A binder for this site on a Pseudomonadota protein-tyrosine-phosphatase has to cover nonpolar side chains on the target's helices while accommodating the charged and polar groups among them. Every structure and outcome here is a computed prediction, with no experimental test behind it.

Target sequence: MIHEVRPNLWIGSLQGASEALQKPHSSFTHAVSCIEICPRLRQGIVQLHIPVSDNPDESLLAHFQTVCEFINQAHQKQGKVIVHCEQGISRSAALIAAHLIQHEDMNVKQALLAVYSAKPAAKVNPWFVRDLVDWHQHHVLNS

Starting minibinder: MKFVLLLDDDGRLVLVPKEEVKENKEKYRDYLLVMVSVGEKDPDEALKTNSQEEIDEFKKELGV

This is the structural model for those sequences.
């Protein structure tokens, strides 16, 4: 399934994202695919591939800025963005939380709760929460 | 000893003994549960991203 976290910003599993994008009248314009192997999505979708697995040895920290810029640029063009991983539970939630930290000036707890309010099944793994804490510290120092 | 990883109102990760949270639910009710530690992790390694002084002091107060 897919869930709206903010206007024109959605979270989903690979299956949910694929189904939503394949509909003939889909209004989605951009996708962030955080998954090991880049999926083939509907033609004409602007896709950002983040090749990160969901395991303790991985980190999203180096990707947060690129993802935030991608989402911001899409929204400047009135685009509709889906952020997905395999299950739509941890990686995609972490990426959206990172965006909320930068764009809405949230701390990590606020950002996670905003994502969890939209998708109650979401649960960001501890190693990605650690990345979000580091991201927030970078944001505070650079603001 | 088993720990829980919490996120406080300031956005800091804190590692708290599981029994401390069970015995003091009101103190931690507004913290966000991130993880329940399962298996062997070095508590000092797990605490590198948090306030180490506060967590180390808390750990000493609980004993064991």
């Amino acid at each position: 399934m897919i869930h709206e976290v903010r206007p024109n910003l959605w979270i989903g599993s690979l299956q949910g994202a694929s189904e939503a994008l394949q509909k003939p009248h889909s209004s989605f314009t951009h996708a962030v695919s955080c998954i090991e192997i880049c999926p083939r999505l509907r033609q004409g979708i602007v896709q950002l591939h983040i090749p990160v697995s969901d395991n303790p040895d991985e980190s999203l920290l180096a990707h947060f800025q690129t993802v935030c810029e991608f989402i911001n640029q899409a929204h400047q063009k009135q685009g509709k963005v889906i952020v997905h991983c395999e299950q739509g539970i941890s990686r995609s939630a972490a990426l959206i939380a990172a965006h909320l930290i930068q764009h809405e000036d949230m701390n990590v707890k606020q950002a996670l709760l905003a994502v969890y309010s939209a998708k109650p099944a979401a649960k960001v793994n501890p190693w990605f929460v650690r990345d979000l804490v580091d991201w927030h510290q970078h944001h505070v120092l650079n603001s | 000893m088993k720990f829980v990883l919490l996120l406080d109102d300031d956005g800091r990760l804190v590692l708290v003994p599981k029994e401390e949270v069970k015995e003091n639910k009101e103190k931690y009710r507004d913290y966000l549960l991130v993880m329940v530690s399962v298996g062997e992790k070095d508590p000092d390694e797990a605490l590198k991203t948090n306030s180490q002084e506060e967590i180390d002091e808390f750990k000493k107060e609980l004993g064991v």

The starting design, the first incumbent, meets the target mainly through its strands and nearby loops. Each mutant is made from the incumbent and compared with it.

The first mutant combines L7F and V34N. Binder Leu7 lies against target Val108 and Lys109, and binder Val34 against Pro126 and Val129. Predicted binding is reduced, and the model cannot place the binder reliably. Added bulk at 7 or polarity at 34 could be responsible.

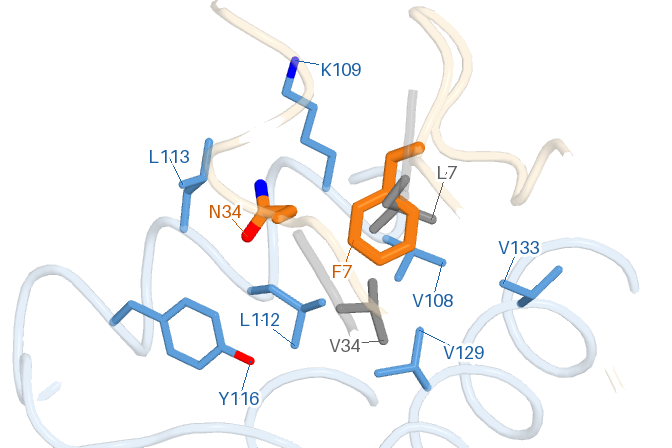
L7F and V34N near target Val108, Lys109 and Val129, with old side chains gray, new ones orange and target residues blue. Throughout, dashed lines are the polar contacts of just the one model drawn; the text goes by what most predictions agree on, which may be fewer bonds.

L7N changes only that first-strand leucine, beside target Val108 and Lys109. This mutant is less likely to bind, by the model, and its position is uncertain. An amide is probably a poor substitute for leucine against nonpolar carbon.

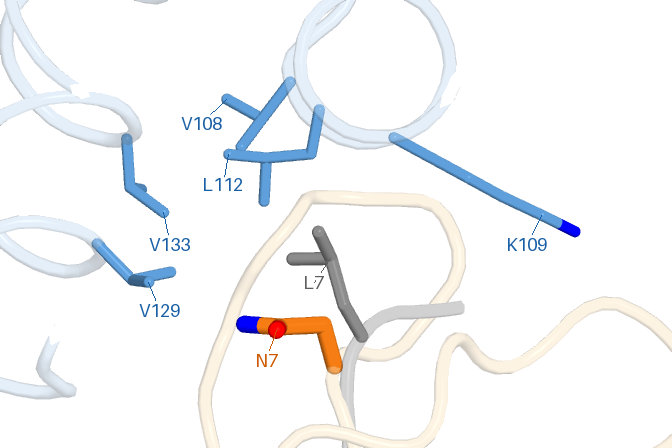
L7N near target Val108, Lys109 and Leu112.

D30E and L32F alter a binder loop aspartate, whose backbone hydrogen-bonds to target Lys109, and a strand leucine resting on target Leu112. The pair comes out behind in the prediction, with no dependable complex. Both side chains grow, so crowding is plausible.

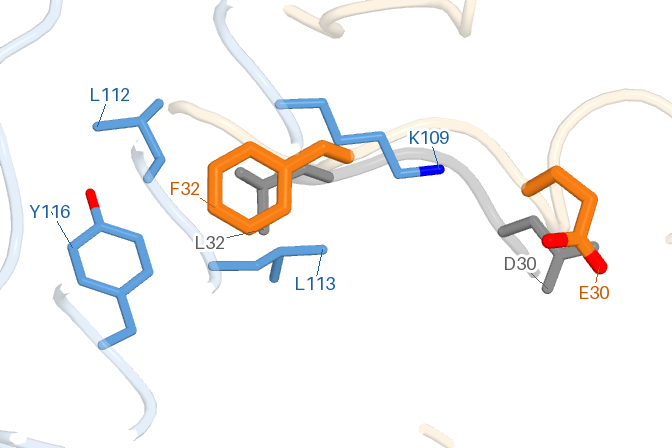
D30E and L32F near target Lys109, Leu112 and Tyr116.

L32Q and V34M replace the third-strand residues covering target Leu112, Pro126 and Val129. The predicted effect is negative, and no clear binding arrangement emerges. Glutamine brings polarity to a nonpolar patch and methionine adds length, and either may fit badly.

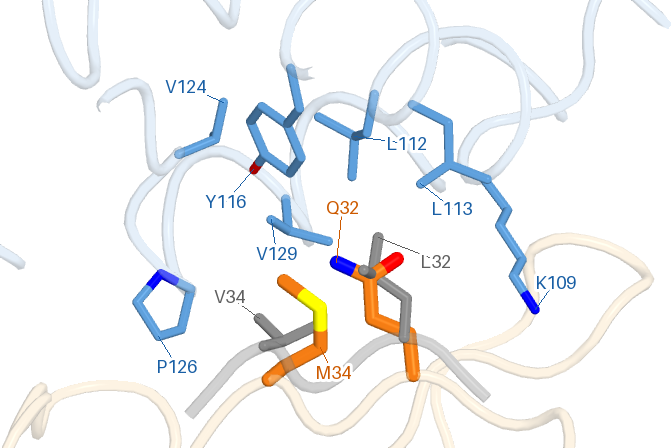
L32Q and V34M near target Leu112, Pro126 and Val129.

D10E lengthens a binder loop residue that grazes target Asn107. Predicted binding is improved, and the mutant becomes the incumbent. Glu10 also brushes target His136, while binder Leu7 gains contact with target Val129. The longer side chain may let the binder settle more favorably.

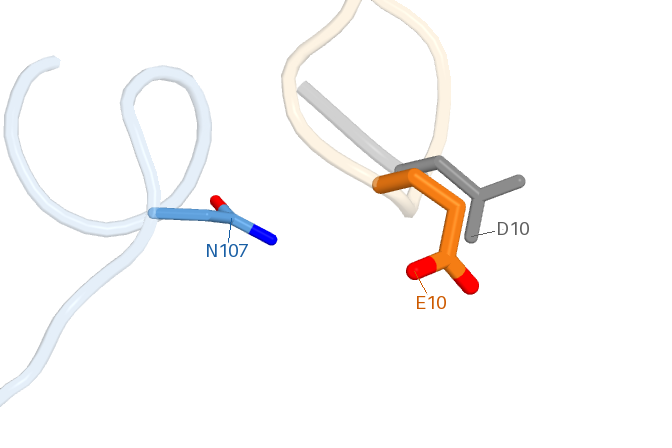
D10E near target Asn107.

V34L, D44E and L62K come together. Binder Val34 covers target Pro126 and Val129, Asp44 forms a salt bridge with target Arg130, and Leu62 has no lasting target contact. The combination is predicted to impair binding and leaves the placement unresolved. Even conservative replacements could disturb packing or salt-bridge geometry.

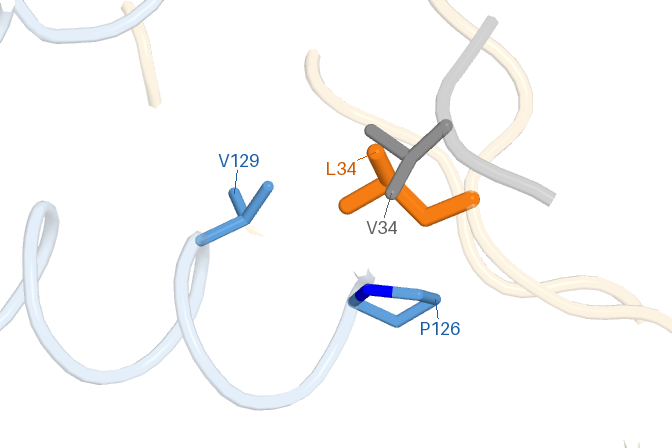
V34L near target Pro126 and Val129.

Another mutant carries D9Y, M35L and L62H. Binder Asp9 pairs with target Lys109 and hydrogen-bonds through its backbone to Asn107, Met35 touches target Pro126, and Leu62 has no regular partner on the target. Predicted binding is sharply reduced, without a trustworthy complex. Tyrosine cannot keep the salt bridge, though the other replacements may share the blame.

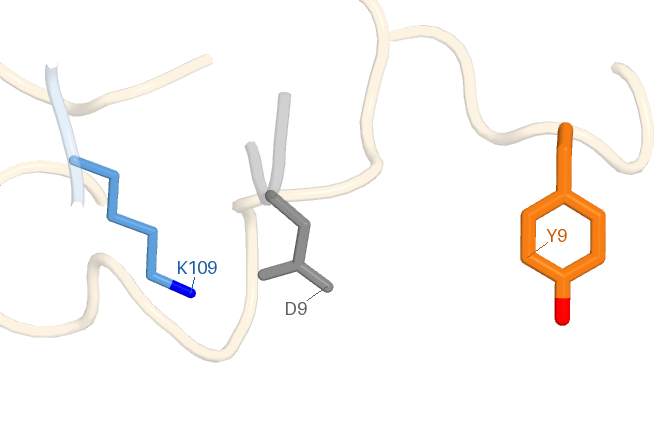
D9Y near target Lys109, with the mutant overlaid on the earlier design's pose.

K48R exchanges basic residues on the binder's second helix, where the lysine makes no consistent target contact. Predicted binding is essentially unchanged, and the incumbent stays. Arginine finds no partner either, although binder Ile55 now touches target Lys123.

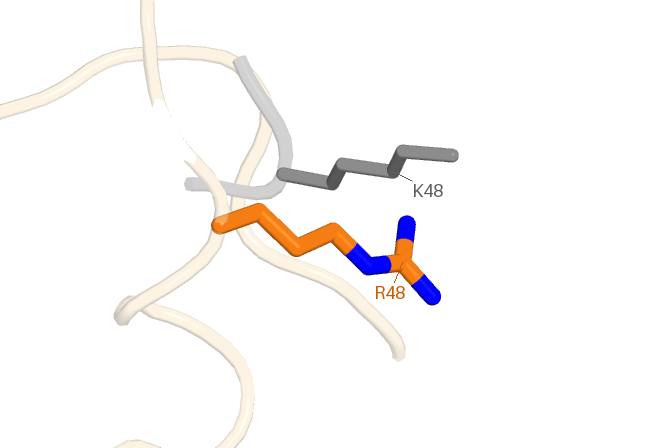
K48R, with the old binder overlaid on the new pose and no target residue close enough to draw.

G11Q adds a side chain to the binder's second strand, where glycine skims target Asn107, Val108, Lys109 and Val133. The mutant comes out behind in the prediction and cannot be positioned with confidence. Space may be tight, or the backbone may need a conformation that favors glycine.

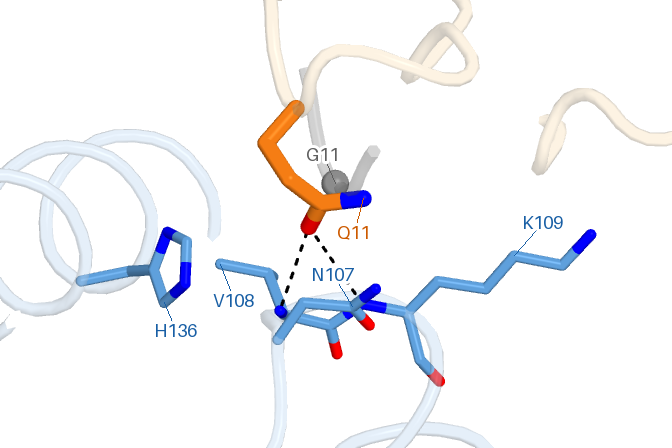
G11Q near target Asn107, Val108 and Lys109.

L15Q, N50Y and I55L change three binder residues with no sustained hold on the target. This mutant is much more likely to bind, by the model, and takes over as incumbent with all three. Tyr50 lies against target Pro126 and Trp127, while Gln15 and Leu55 remain unengaged. Aromatic rings pack well on proline and tryptophan, making tyrosine the likeliest contributor, though it is not tested alone.

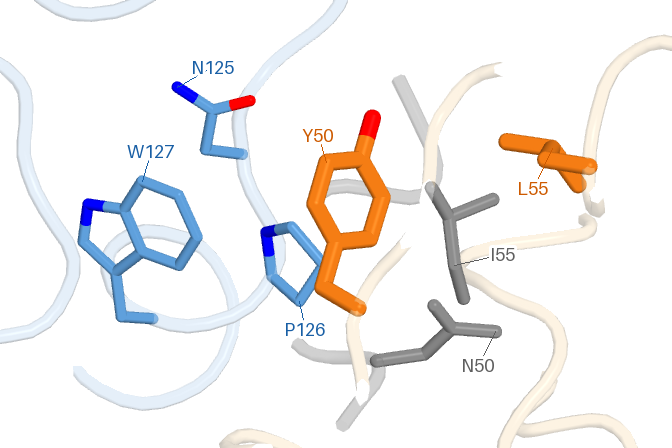
N50Y and I55L near target Asn125, Pro126 and Trp127, with the old binder overlaid on the new pose.

L32F now appears by itself, replacing a binder leucine that touches target Lys109 and Leu112. The predicted effect is negative. Phenylalanine keeps those contacts and extends to target Leu113 and Tyr116, so the contacts do not explain the loss. Touching more surface need not mean fitting it better.

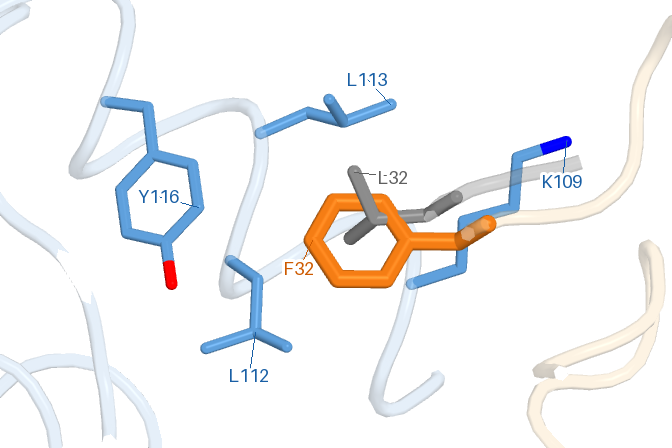
L32F near target Lys109, Leu112, Leu113 and Tyr116.

L7Q and G11E affect neighboring binder strands. Leu7 rests on target Val108, Lys109 and Val129, and Gly11 lightly touches the Asn107 to Lys109 stretch and Val133. Predicted binding falls steeply, and the complex is poorly defined. The replacements echo earlier ones, putting polarity at 7 and bulk at 11, and both may contribute.

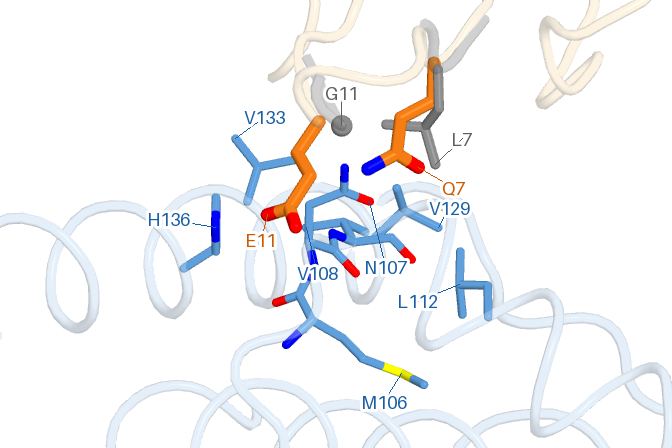
L7Q and G11E near target Asn107, Val108, Val129 and Val133.

D9P accompanies L32F, replacing the binder aspartate bonded to target Asn107 and Lys109 along with the leucine on Lys109 and Leu112. The mutant comes out far behind in the prediction. Phe32 spreads as before, but Pro9 only grazes Asn107, losing the salt bridge and hydrogen bond, and binder Leu7 leaves target Val129. Since L32F alone costs less, proline, with neither charge nor backbone NH, probably adds the extra penalty.

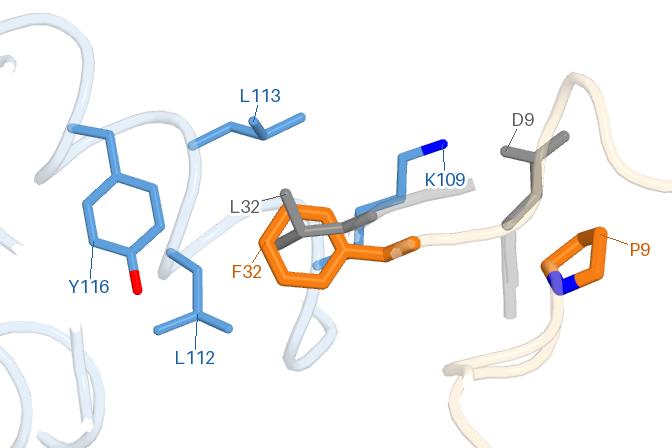
D9P and L32F, with target Lys109, Leu112, Leu113 and Tyr116.

S37Y and V38D alter third-strand binder positions that have no persistent target contact. The pair is predicted to improve binding, and both enter the incumbent. Neither new residue engages the target, but binder Asp56 gains a salt bridge with target Lys123. The benefit seems indirect, and its source is unclear.

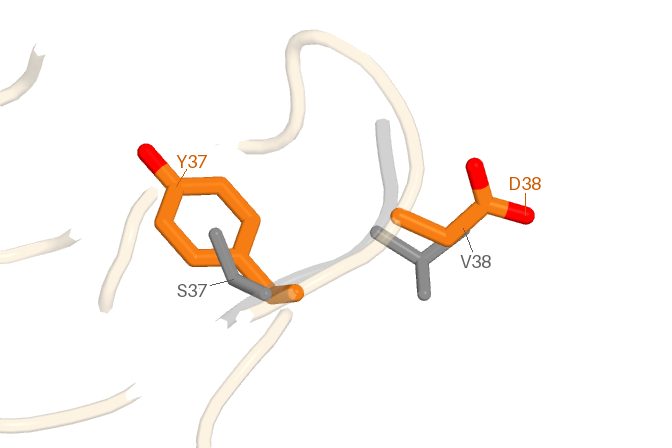
S37Y and V38D, with no target residue close enough to draw.

E10D and Y50N restore two starting residues, replacing the binder glutamate near target Asn107 and His136 and the tyrosine on Pro126 and Trp127. Predicted binding is reduced. Asp10 no longer reaches His136, and Asn50 keeps only Pro126. Binder Lys48 gains target Pro56, but the binder's Leu7, Asp44 and Leu47 lose Val129, Arg130 and Trp127, respectively. The larger residues may together help seat the surrounding interface.

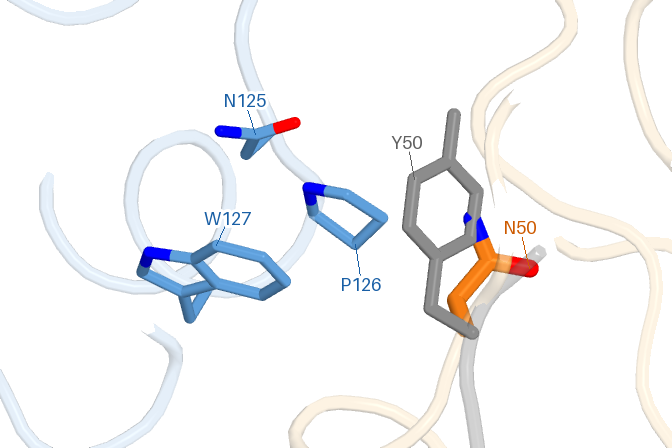
Y50N near target Asn125, Pro126 and Trp127.

E10Q, L47E and D56P form the next mutant. Binder Glu10 brushes target Asn107 and His136, Leu47 sits against target Pro126, Trp127 and Arg130, and Asp56 pairs with target Lys123. The predicted effect is strongly negative. Gln10 keeps its light contacts and binder Leu32 picks up target Lys109, but Glu47 retains only Trp127 and Pro56 loses the salt bridge. Charge on a nonpolar patch and proline in a binder helix are both plausible causes.

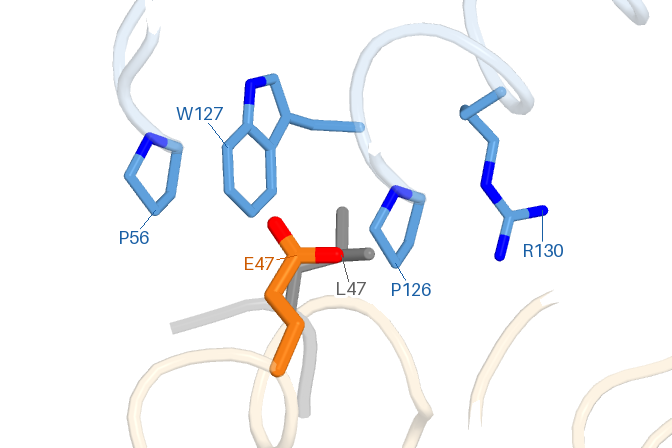
L47E near target Pro126, Trp127 and Arg130.

E10L, V34A and Q52H replace the binder glutamate by target Asn107 and His136, the valine on Pro126 and Val129, and a helical glutamine grazing Lys123 and Asn125. By the model, binding is far less likely. Leu10 makes the same faint contacts, and His52 packs against Lys123 and hydrogen-bonds to Asn125. Ala34, however, loses Val129 and scarcely reaches Pro126. That gap is a likely cause, although losing the charge at 10 may also matter.

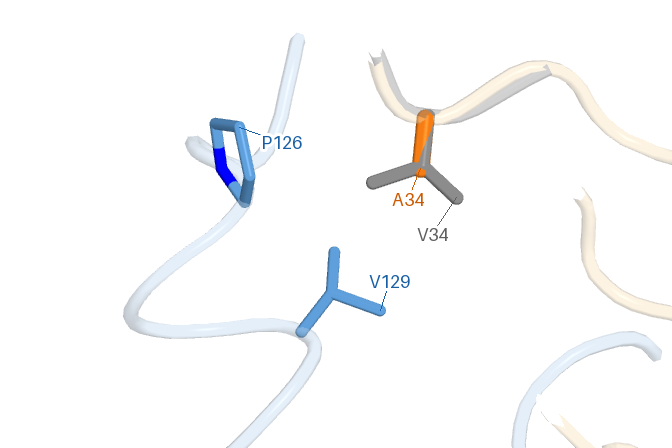
V34A near target Pro126 and Val129.

L5W and E53K change a binder strand leucine and a helix glutamate, neither in regular contact with the target. The mutant comes out ahead in the prediction and becomes the incumbent with both replacements. Trp5 lies against target Arg130, while Lys53 stays unengaged. An indole suits arginine's flat, charged group, which may explain the gain, though the replacements are not separated.

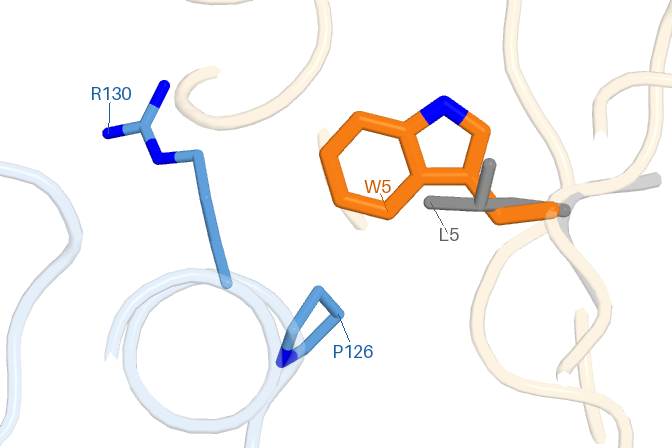
L5W near target Pro126 and Arg130.

This incumbent is the best design overall, far ahead of the start in predicted binding and with a confidently modelled interface. It carries L5W, D10E, L15Q, S37Y, V38D, N50Y, E53K and I55L.

Final sequence: MKFVWLLDDEGRLVQVPKEEVKENKEKYRDYLLVMVYDGEKDPDEALKTYSQKELDEFKKELGV

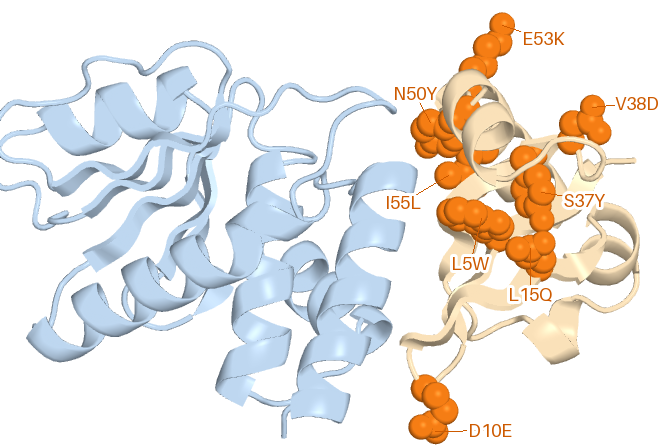
The final complex, with the target pale blue, the binder pale orange and side chains that differ from the start as orange spheres.

The predictions favor an aliphatic center on the binder: Leu7 against target Val108 and Lys109, Leu13 on Val133, Leu32 on Leu112, Val34 on Pro126 and Val129, and Met35 on Pro126. Around it, the best design covers target Pro126 and Trp127 with Leu47 and aromatic Tyr50, and target Arg130 with Trp5. Binder acids meet the target's bases, Asp9 with Lys109, Asp44 with Arg130 and Asp56 with Lys123, while binder Lys48 pairs with target Asp57. The backbones of binder Asp9 and Asp30 hydrogen-bond to target Asn107 and Lys109, respectively.

Single replacements support keeping the binder's Leu7, Glu10, Gly11 and Leu32, and argue against a small polar residue at 7, a long side chain at 11 and phenylalanine at 32. Less certainly, because the evidence comes from combined replacements, the predictions disfavor losing Asp9, changing the size or polarity of Val34, placing an acid at 47 or putting proline at 56.